User: A phenylalanine on one helix of my target is ringed by loops from both chains of an antibody Fv. The target is the SWIRM domain of Arabidopsis thaliana lysine-specific histone demethylase 1 homolog 2.

Target: EKETETEALIALSVGFPIDELLEEEIRAGVVRELGGKEQNDYIVVRNHIVARWRGNVGIWLLKDQIRETVSSDFEHLISAAYDFLLFNGYINFGVSPLFAPY

Starting Fv: VH: EVQLVQSGAEVKKPGASVKVSCKASGYSFARSVIHWVRQAPGQGLEWIGYILSKTGDKTYRRKFQGRVTMTADTSTSTVYMELSSLRSEDTAVYYCARAGVRPGLMNTFFYWGQGTLVTVSS VL: DVQVTQSPSSLSASVGDRVTITCRSSQSLYNRFGKDQLSWYLHKPGKAPQLLIYEASNRASGVPDRFSGSGSGTDFTLTISSLQPEDFATYYCQQGYHLPNTFGQGTKVEIK

Backbone model:
């Protein structure tokens, strides 16, 4: 089974619709134009980040870790998805930098 | 009390680079979401980008991508913003600002540095 | 980019006057926590900006009661109920929901 499909199911389990943006994502402007390749690529990246977070047992998920598994051509999508997820508390909540190795 | 103290004013020629420092007081540095904002003479406020002080994760406004670099040094509680290939329109007061640390407040600027005037002239 | 537009661009007022400044966002700022990510700042020449209001209506620590914020979604208002001498400054609204973060053009409040 494709990793992309598995990650989409994991994202679905925490409230992200299959192959669609949340209304909050649309309003946040995570992509410039709706309904195209950019949106589809964003959703793959967003689901990947959510799945990675779900697999981390209380460890802060770094943007650099996402860069290691996603093409550098998608840097703007990594930033858009990571920032949205971070600022809206979908990832890294409950794992403050204050609770990291400092 | 959170305080942000910035480096002094700089005069630069077009094409040069400037690096502005922002030193945080106290233990809050490790939880800091630091933004940079500038104000050109007679203009409003313009957001440049942010850096998470502990992790170094950052996002820059698109117009500055490729010219701005933000770094953090946890050992000195200092964040830096470097702007390269300076132009006359980069003349501005540059501010660092600390945002809230919880979701929903990471783009609200609770504490501001005093500002650093950067003048770019030939 | 989300645009936030302030009105008026400037105003003249006397000490004791009630002052109202509006801010309109091109997109809703309402977040999943039930808050609008709209802030108001006071800025005097030679000084750092100072946060007055966050989440549309919450006063920041140490901000006098004469400052209040209201509104939701796309339309927001800052009110100074009785203007004091230290309140003559430029006021900015700022949205924090949509990167890039953007500020209104500012409203300069001057002594009449």
């Amino acid at each position: 089974e494709k990793e992309t499909e598995t990650e989409a199911l994991i994202a679905l389990s925490v409230g992200f619709p299959i192959d669609e943006l949340l209304e909050e994502e649309i309003r946040a402007g995570v992509v410039r134009e709706l309904g195209g390749k950019e949106q589809n690529d964003y959703i793959v990246v967003r689901n990947h980040i959510v799945a990675r977070w779900r697999g981390n047992v209380g460890i802060w998920l770094l943007k650099d870790q996402i860069r290691e598994t996603v093409s550098s051509d998608f840097e703007h999508l990594i930033s858009a998805a990571y920032d949205f997820l971070l600022f809206n508390g979908y990832i890294n909540f409950g794992v403050s930098p204050l609770f990291a190795p400092y | 009390e959170v305080q942000l103290v910035q480096s002094g004013a700089e005069v630069k020629k077009p094409g040069a680079s400037v690096k502005v420092s922002c030193k945080a007081s106290g233990y809050s540095f490790a939880r800091s979401v630091i933004h940079w904002v500038r104000q050109a003479p007679g203009q409003g406020l313009e957001w440049i980008g942010y850096i998470l002080s502990k992790t170094g994760d950052k996002t820059y406004r698109r117009k500055f991508q490729g010219r701005v670099t933000m770094t953090a040094d946890t050992s000195t509680s200092t964040v830096y913003m470097e702007l390269s290939s300076l132009r006359s329109e980069d003349t501005a007061v540059y501010y660092c600002a600390r945002a809230g640390v919880r979701p929903g407040l990471m783009n609200t600027f609770f504490y501001w540095g005093q500002g650093t005037l950067v003048t770019v002239s030939s | 980019d989300v645009q936030v537009t302030q009105s008026p661009s400037s105003l003249s007022a006397s000490v004791g006057d009630r002052v109202t400044i509006t801010c309109r966002s091109s997109q809703s700022l309402y977040n999943r926590f039930g808050k609008d990510q709209l802030s108001w700042y006071l800025h005097k020449p030679g000084k750092a900006p100072q946060l007055l209001i966050y989440e549309a209506s919450n006063r920041a620590s140490g901000v006098p009661d004469r400052f209040s914020g209201s509104g939701s979604g796309t339309d927001f208002t800052l009110t100074i109920s009785s203007l004091q001498p230290e309140d003559f400054a430029t006021y900015y609204c700022q949205q924090g929901y949509h990167l890039p973060n953007t500020f209104g053009q500012g409203t300069k409040v001057e002594i009449k």

Advisor: That is target F87, which touches VH Y50, M106 and N107 and VL L99. Numbering runs sequentially along each chain. Every structure and binding outcome here is computed, not measured.

User: What does VH R31W+T55I+P103M do? R31 touches target L98, T55 lies against target W60 and L62, and P103 meets target G89.

Advisor: It is predicted to be deleterious. VH W31 reaches target W60, S96 and P97, and VH M103 adds target F93 and F99. However, VH Y50 and D57 stop packing against target D83 and K63, so the added bulk may unsettle existing contacts. The starting design remains the current lead.

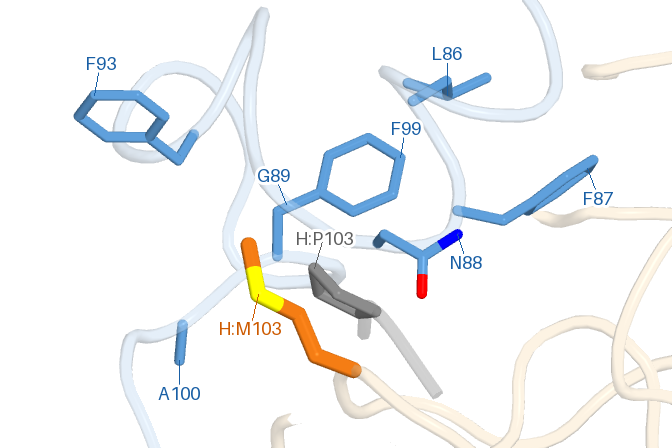
VH P103M is shown near target G89, F93 and F99, with the old side chain gray, the new one orange and target residues blue. Only one of the repeated predictions is pictured each time, with dashes for its possible hydrogen bonds; some don't hold up in repeat predictions, and the text doesn't count them.

User: And VH M106L + VL Y97W? The methionine rests on target L86 and F87, while the tyrosine packs against and hydrogen-bonds to target R27.

Advisor: The prediction is strongly deleterious. No reliable binding arrangement emerges, so contacts cannot show which substitution is responsible.

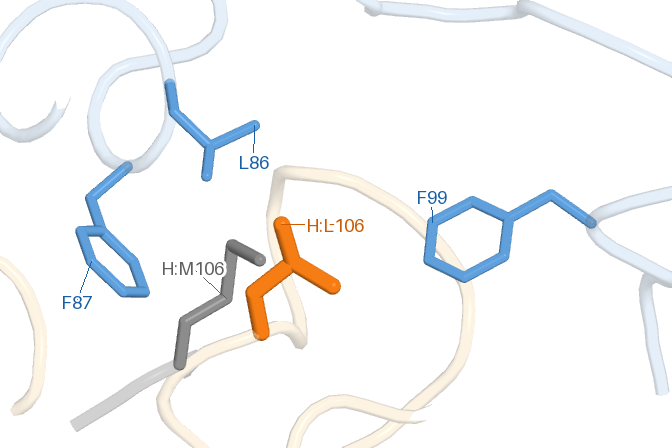
VH M106L is shown with target L86, F87 and F99.

User: What about VH T55F + VL Y97T, changing the residues against target W60 and L62 and against target R27?

Advisor: This pair is also predicted to be strongly deleterious, with the Fv's placement uncertain. Threonine may be too short to cover target R27, though neither substitution is tested alone.

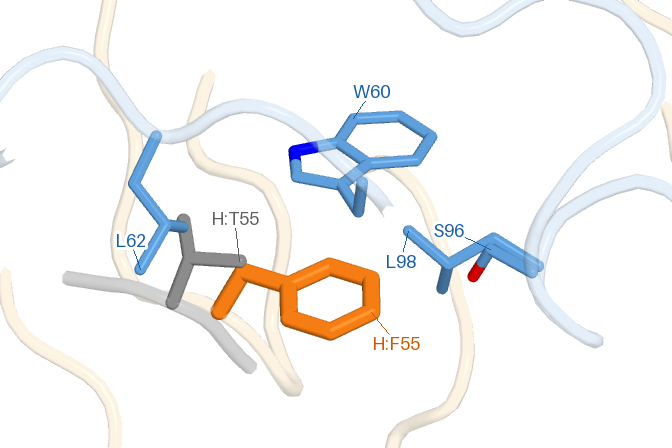
VH T55F is shown with target W60 and L62.

User: Consider VH K54M+M106V + VL Y30S+Y97F. The lysine has no steady partner, the methionine touches target L86 and F87, and both tyrosines bond to target R27, VL Y30 through its backbone.

Advisor: Together they are predicted to be strongly deleterious. The complex is too uncertain to supply an explanation.

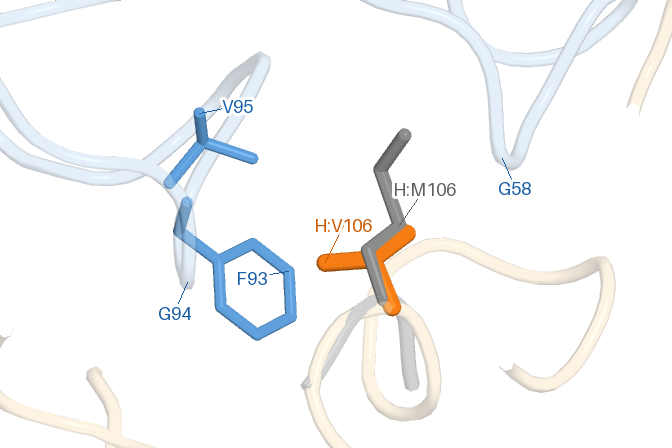
VH M106V is shown near target G58, F93, G94 and V95, with the old binder laid onto the new pose.

User: How does VH R31F+K54M+M106V + VL Y30W fare? VH R31 touches target L98, and the other three start as just described.

Advisor: Again the predicted effect is strongly deleterious, without a dependable structure. All three rounds replacing VH M106 end this way, which suggests that its flexible, unbranched chain suits target L86 and F87, although other substitutions always accompany the change.

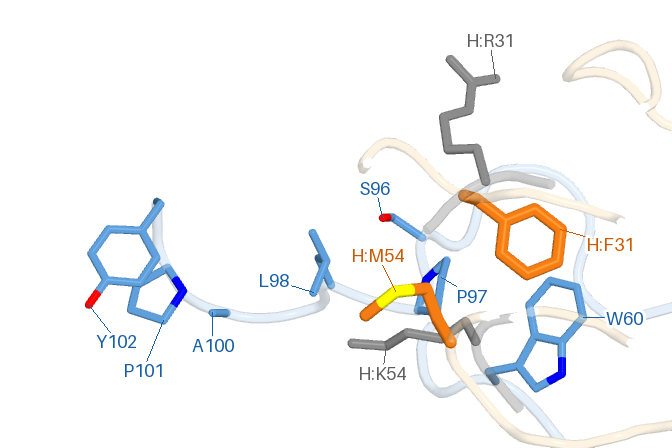
VH R31F+K54M is shown with target W60, P97 and L98.

User: What of VH N107L + VL Y97F? The asparagine contacts target F87, and the tyrosine bonds to target R27.

Advisor: This is predicted to be strongly beneficial and becomes the current lead. VH L107 stays against target F87, while VL F97 gives up the hydrogen bond and lies across target E24, R27 and A28. The backbone of VL S28 picks up a bond to target R27. Nonpolar side chains may fit these surfaces well, but the credit cannot be divided.

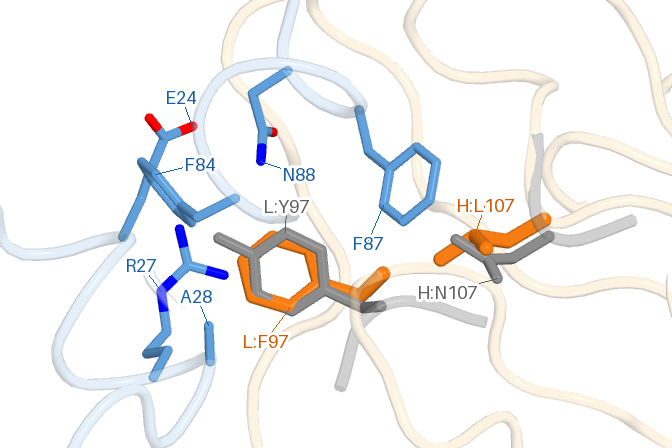
VH N107L + VL Y97F is shown with target E24, R27, A28 and F87.

User: And VH L52N + VL Y30L+H98A? The leucine grazes target W60 and L86, the tyrosine's backbone bonds to target R27, and the histidine touches target A28 and F84.

Advisor: The set is predicted to be beneficial and is carried forward. VH N52 still brushes target W60, VL L30 keeps the backbone bond, which needs no particular side chain, and VL A98 retains target A28. Smaller residues may let the Fv settle differently: VH Y50 now bonds to target K63, and the backbones of VH V101 and R102 pair with that of target Y102.

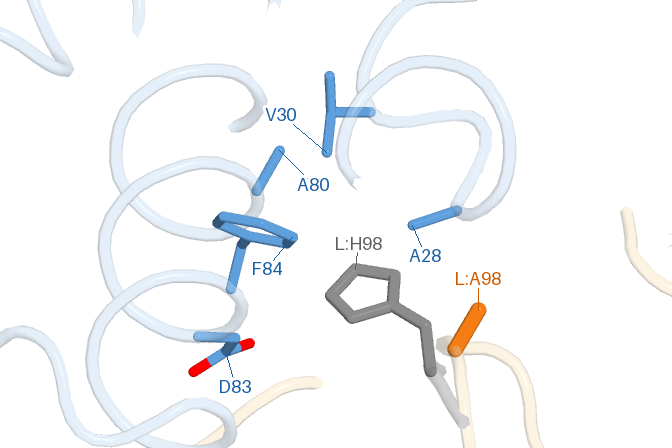
VL H98A is shown with target A28 and F84.

User: Take VH V33F+K54Y+R102E + VL N101L. Only the arginine has a steady partner, target Y102.

Advisor: The predicted effect is slightly beneficial, making this the current lead. VH F33 reaches target L86 and F87, and VH Y54 covers target P97 and L98. VH E102 and VL L101 make no lasting contact, and the bonds to target Y102 disappear. Aromatic packing on hydrophobic patches may narrowly outweigh that loss.

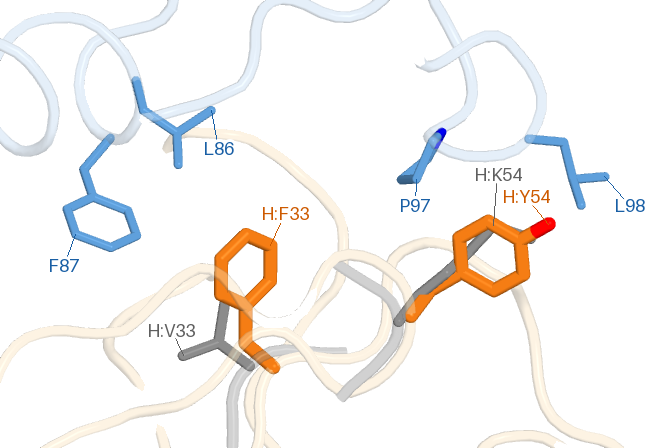
VH V33F+K54Y is shown with target L86, F87, P97 and L98.

User: What happens with VL L30R+F97V? The leucine's backbone bonds to target R27, and the phenylalanine spans target E24, R27 and A28.

Advisor: That is predicted to be strongly deleterious. VL R30 keeps the bond, but VL V97 only skims target A28, and VL Q27 and S28 lose contacts with target R27. Valine probably cannot fill the ring's space, and an extra positive charge near target R27 may also hurt.

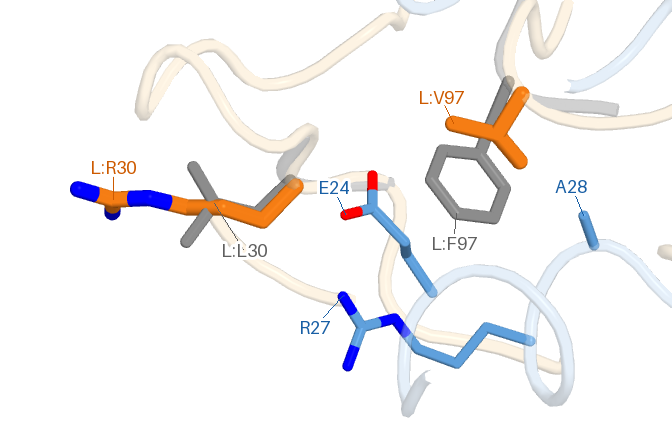
VL L30R+F97V is shown with target E24, R27 and A28.

User: How about VH Y54M + VL R32H? The tyrosine covers target P97 and L98, and the arginine hydrogen-bonds with target E24, N88 and Y90.

Advisor: The prediction is neutral, so the current lead stands. VH M54 covers the same patch and VL H32 bonds to the same partners, so each plausibly does its predecessor's job.

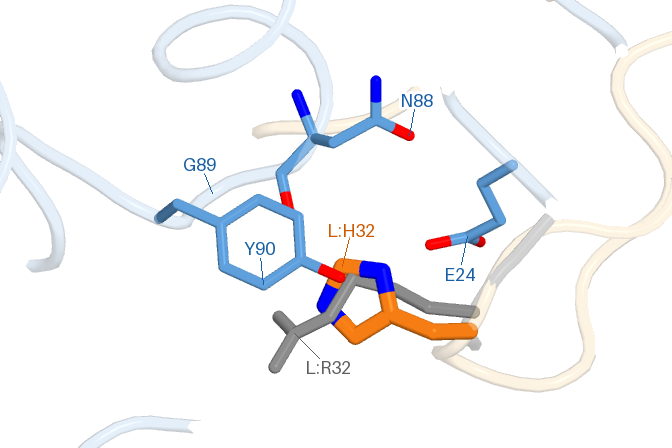
VL R32H is shown with target E24, N88 and Y90.

User: And VH R31E+T55V? By now the arginine has no steady contact, and the threonine touches target L62.

Advisor: This pair is predicted to be slightly beneficial and joins the current lead. VH E31 hydrogen-bonds to target S96, while VH V55 touches target L62 and P97. Either the new bond or trading a hydroxyl for a methyl beside nonpolar residues could account for the gain.

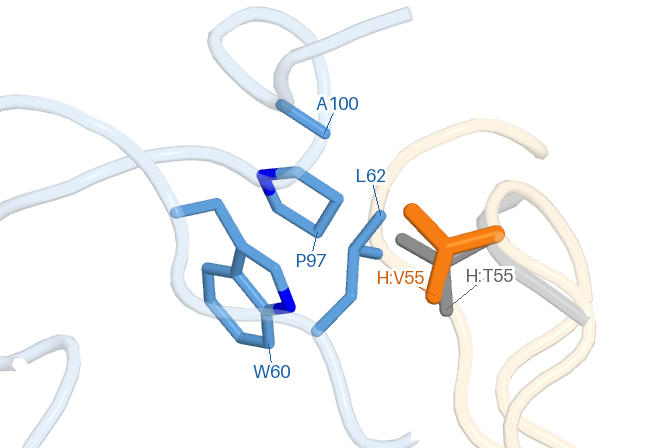
VH T55V is shown with target W60, L62 and P97.

User: What does VH N52L+V55T+L107Q+F110D do? The asparagine grazes target W60 and P97, the valine meets target L62 and P97, the leucine touches target F87, and the phenylalanine has no steady partner.

Advisor: It comes out neutral in the prediction and is not kept. VH L52 packs against target W60 and P97, but VH T55 loses target P97, VH Q107 hardly reaches target F87, and VH D110 stays unengaged. Gains and losses may cancel.

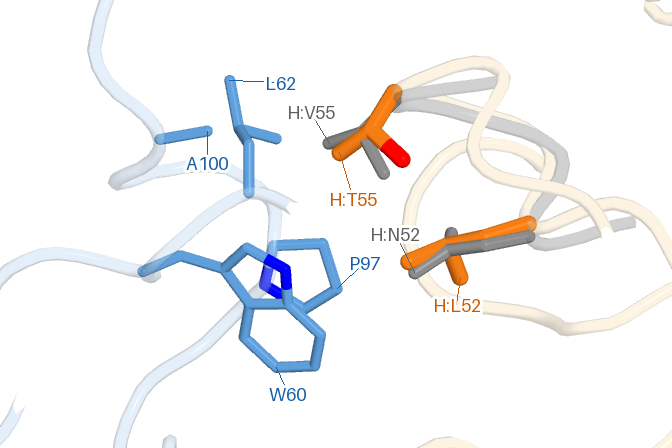
VH N52L+V55T is shown with target W60, L62 and P97.

User: Consider VH G104N + VL R32N+L99Y. The glycine brushes target F87, the arginine bonds with target E24, N88 and Y90, and the leucine rests on target D83 and F87.

Advisor: The combination is predicted to be strongly deleterious. VL N32 still bonds to target Y90 but loses target N88 and the bond to target E24. VL Y99 keeps its packing and adds a bond to target D83, while VH N104 remains marginal. The shorter reach at VL 32 is a plausible cause, though strain from replacing glycine or crowding by tyrosine could contribute.

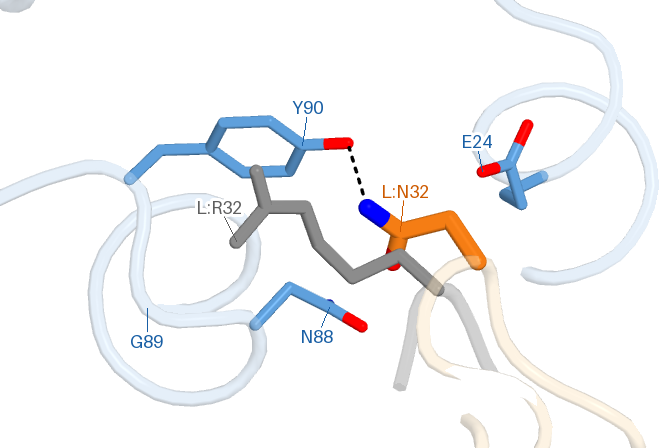
VL R32N is shown with target E24, N88 and Y90.

User: What about VH S53A+V55T + VL N58T? Only the valine has steady contacts, with target L62 and P97.

Advisor: This round is predicted to be neutral, leaving the current lead in place. VH T55 loses target P97, the other two stay unengaged, and VH G104 gains a backbone bond to target F87. The valine's extra contact seems to matter little.

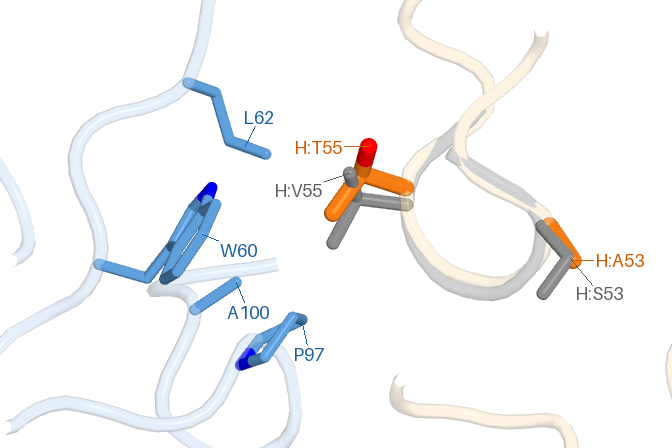
VH S53A+V55T is shown with target W60, L62 and P97.

User: And VH F33V+L107N + VL F97Y? VH F33 touches target W60, L86 and F87, VH L107 touches target F87, and VL F97 spans target E24, R27 and A28.

Advisor: These reversions are predicted to be neutral and are not adopted. VH V33 loses its contacts, but VH N107 still meets target F87, and VL Y97 keeps the ring's packing while bonding to the backbone of target E24. Undoing a previously strong pair thus costs little here. The contacts do not fully explain that, though intervening substitutions may now support the interface.

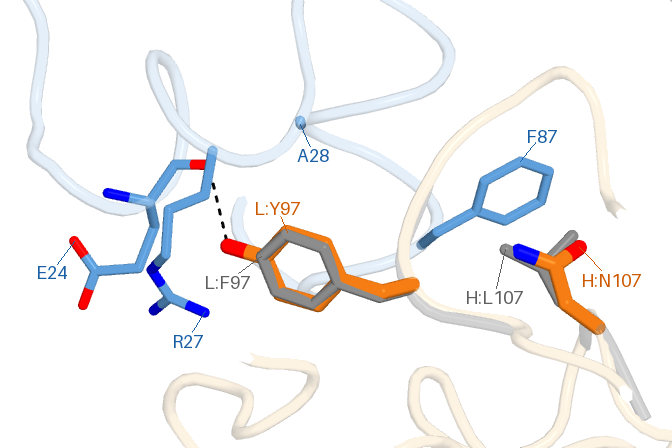
VH L107N + VL F97Y is shown with target E24, R27, A28 and F87.

User: Which design is best overall?

Advisor: The current lead, carrying VH R31E+V33F+L52N+K54Y+T55V+R102E+N107L + VL Y30L+Y97F+H98A+N101L. It is predicted to be far better than the start, with a confidently modelled interface.

Final Fv: VH: EVQLVQSGAEVKKPGASVKVSCKASGYSFAESFIHWVRQAPGQGLEWIGYINSYVGDKTYRRKFQGRVTMTADTSTSTVYMELSSLRSEDTAVYYCARAGVEPGLMLTFFYWGQGTLVTVSS VL: DVQVTQSPSSLSASVGDRVTITCRSSQSLLNRFGKDQLSWYLHKPGKAPQLLIYEASNRASGVPDRFSGSGSGTDFTLTISSLQPEDFATYYCQQGFALPLTFGQGTKVEIK

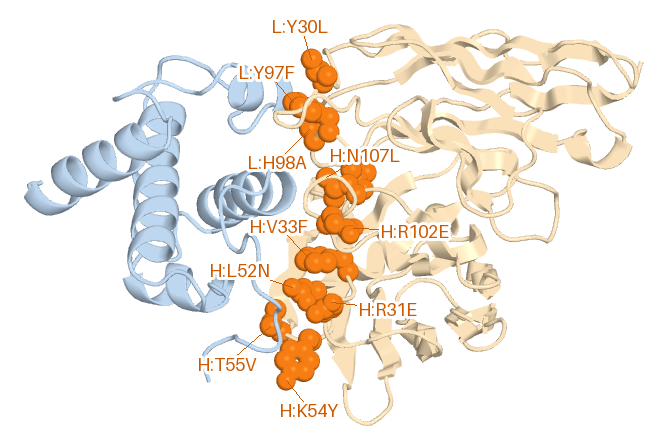
The whole final complex is shown with the target pale blue, the binder pale orange and side chains that differ from the start as orange spheres.

User: What does this target want from a binder?

Advisor: The predictions favor a largely hydrophobic collar around target F87, built from VH Y50, VH M106 and VL L99, with more latitude at VH 33 and 107. They favor phenylalanine or tyrosine at VL 97 against target E24, R27 and A28, and arginine or histidine at VL 32 to bond with target N88 and Y90. Tyrosine or methionine at VH 54 suits target P97 and L98, while polar VH D57 and T59 maintain bonds around target K63, Y82 and D83.

They disfavor designs that replace VH M106, put tryptophan or a small branched residue at VL 97, or combine asparagines at VL 32 and VH 104 with tyrosine at VL 99. Since every round changes several residues, each single-position preference remains an inference.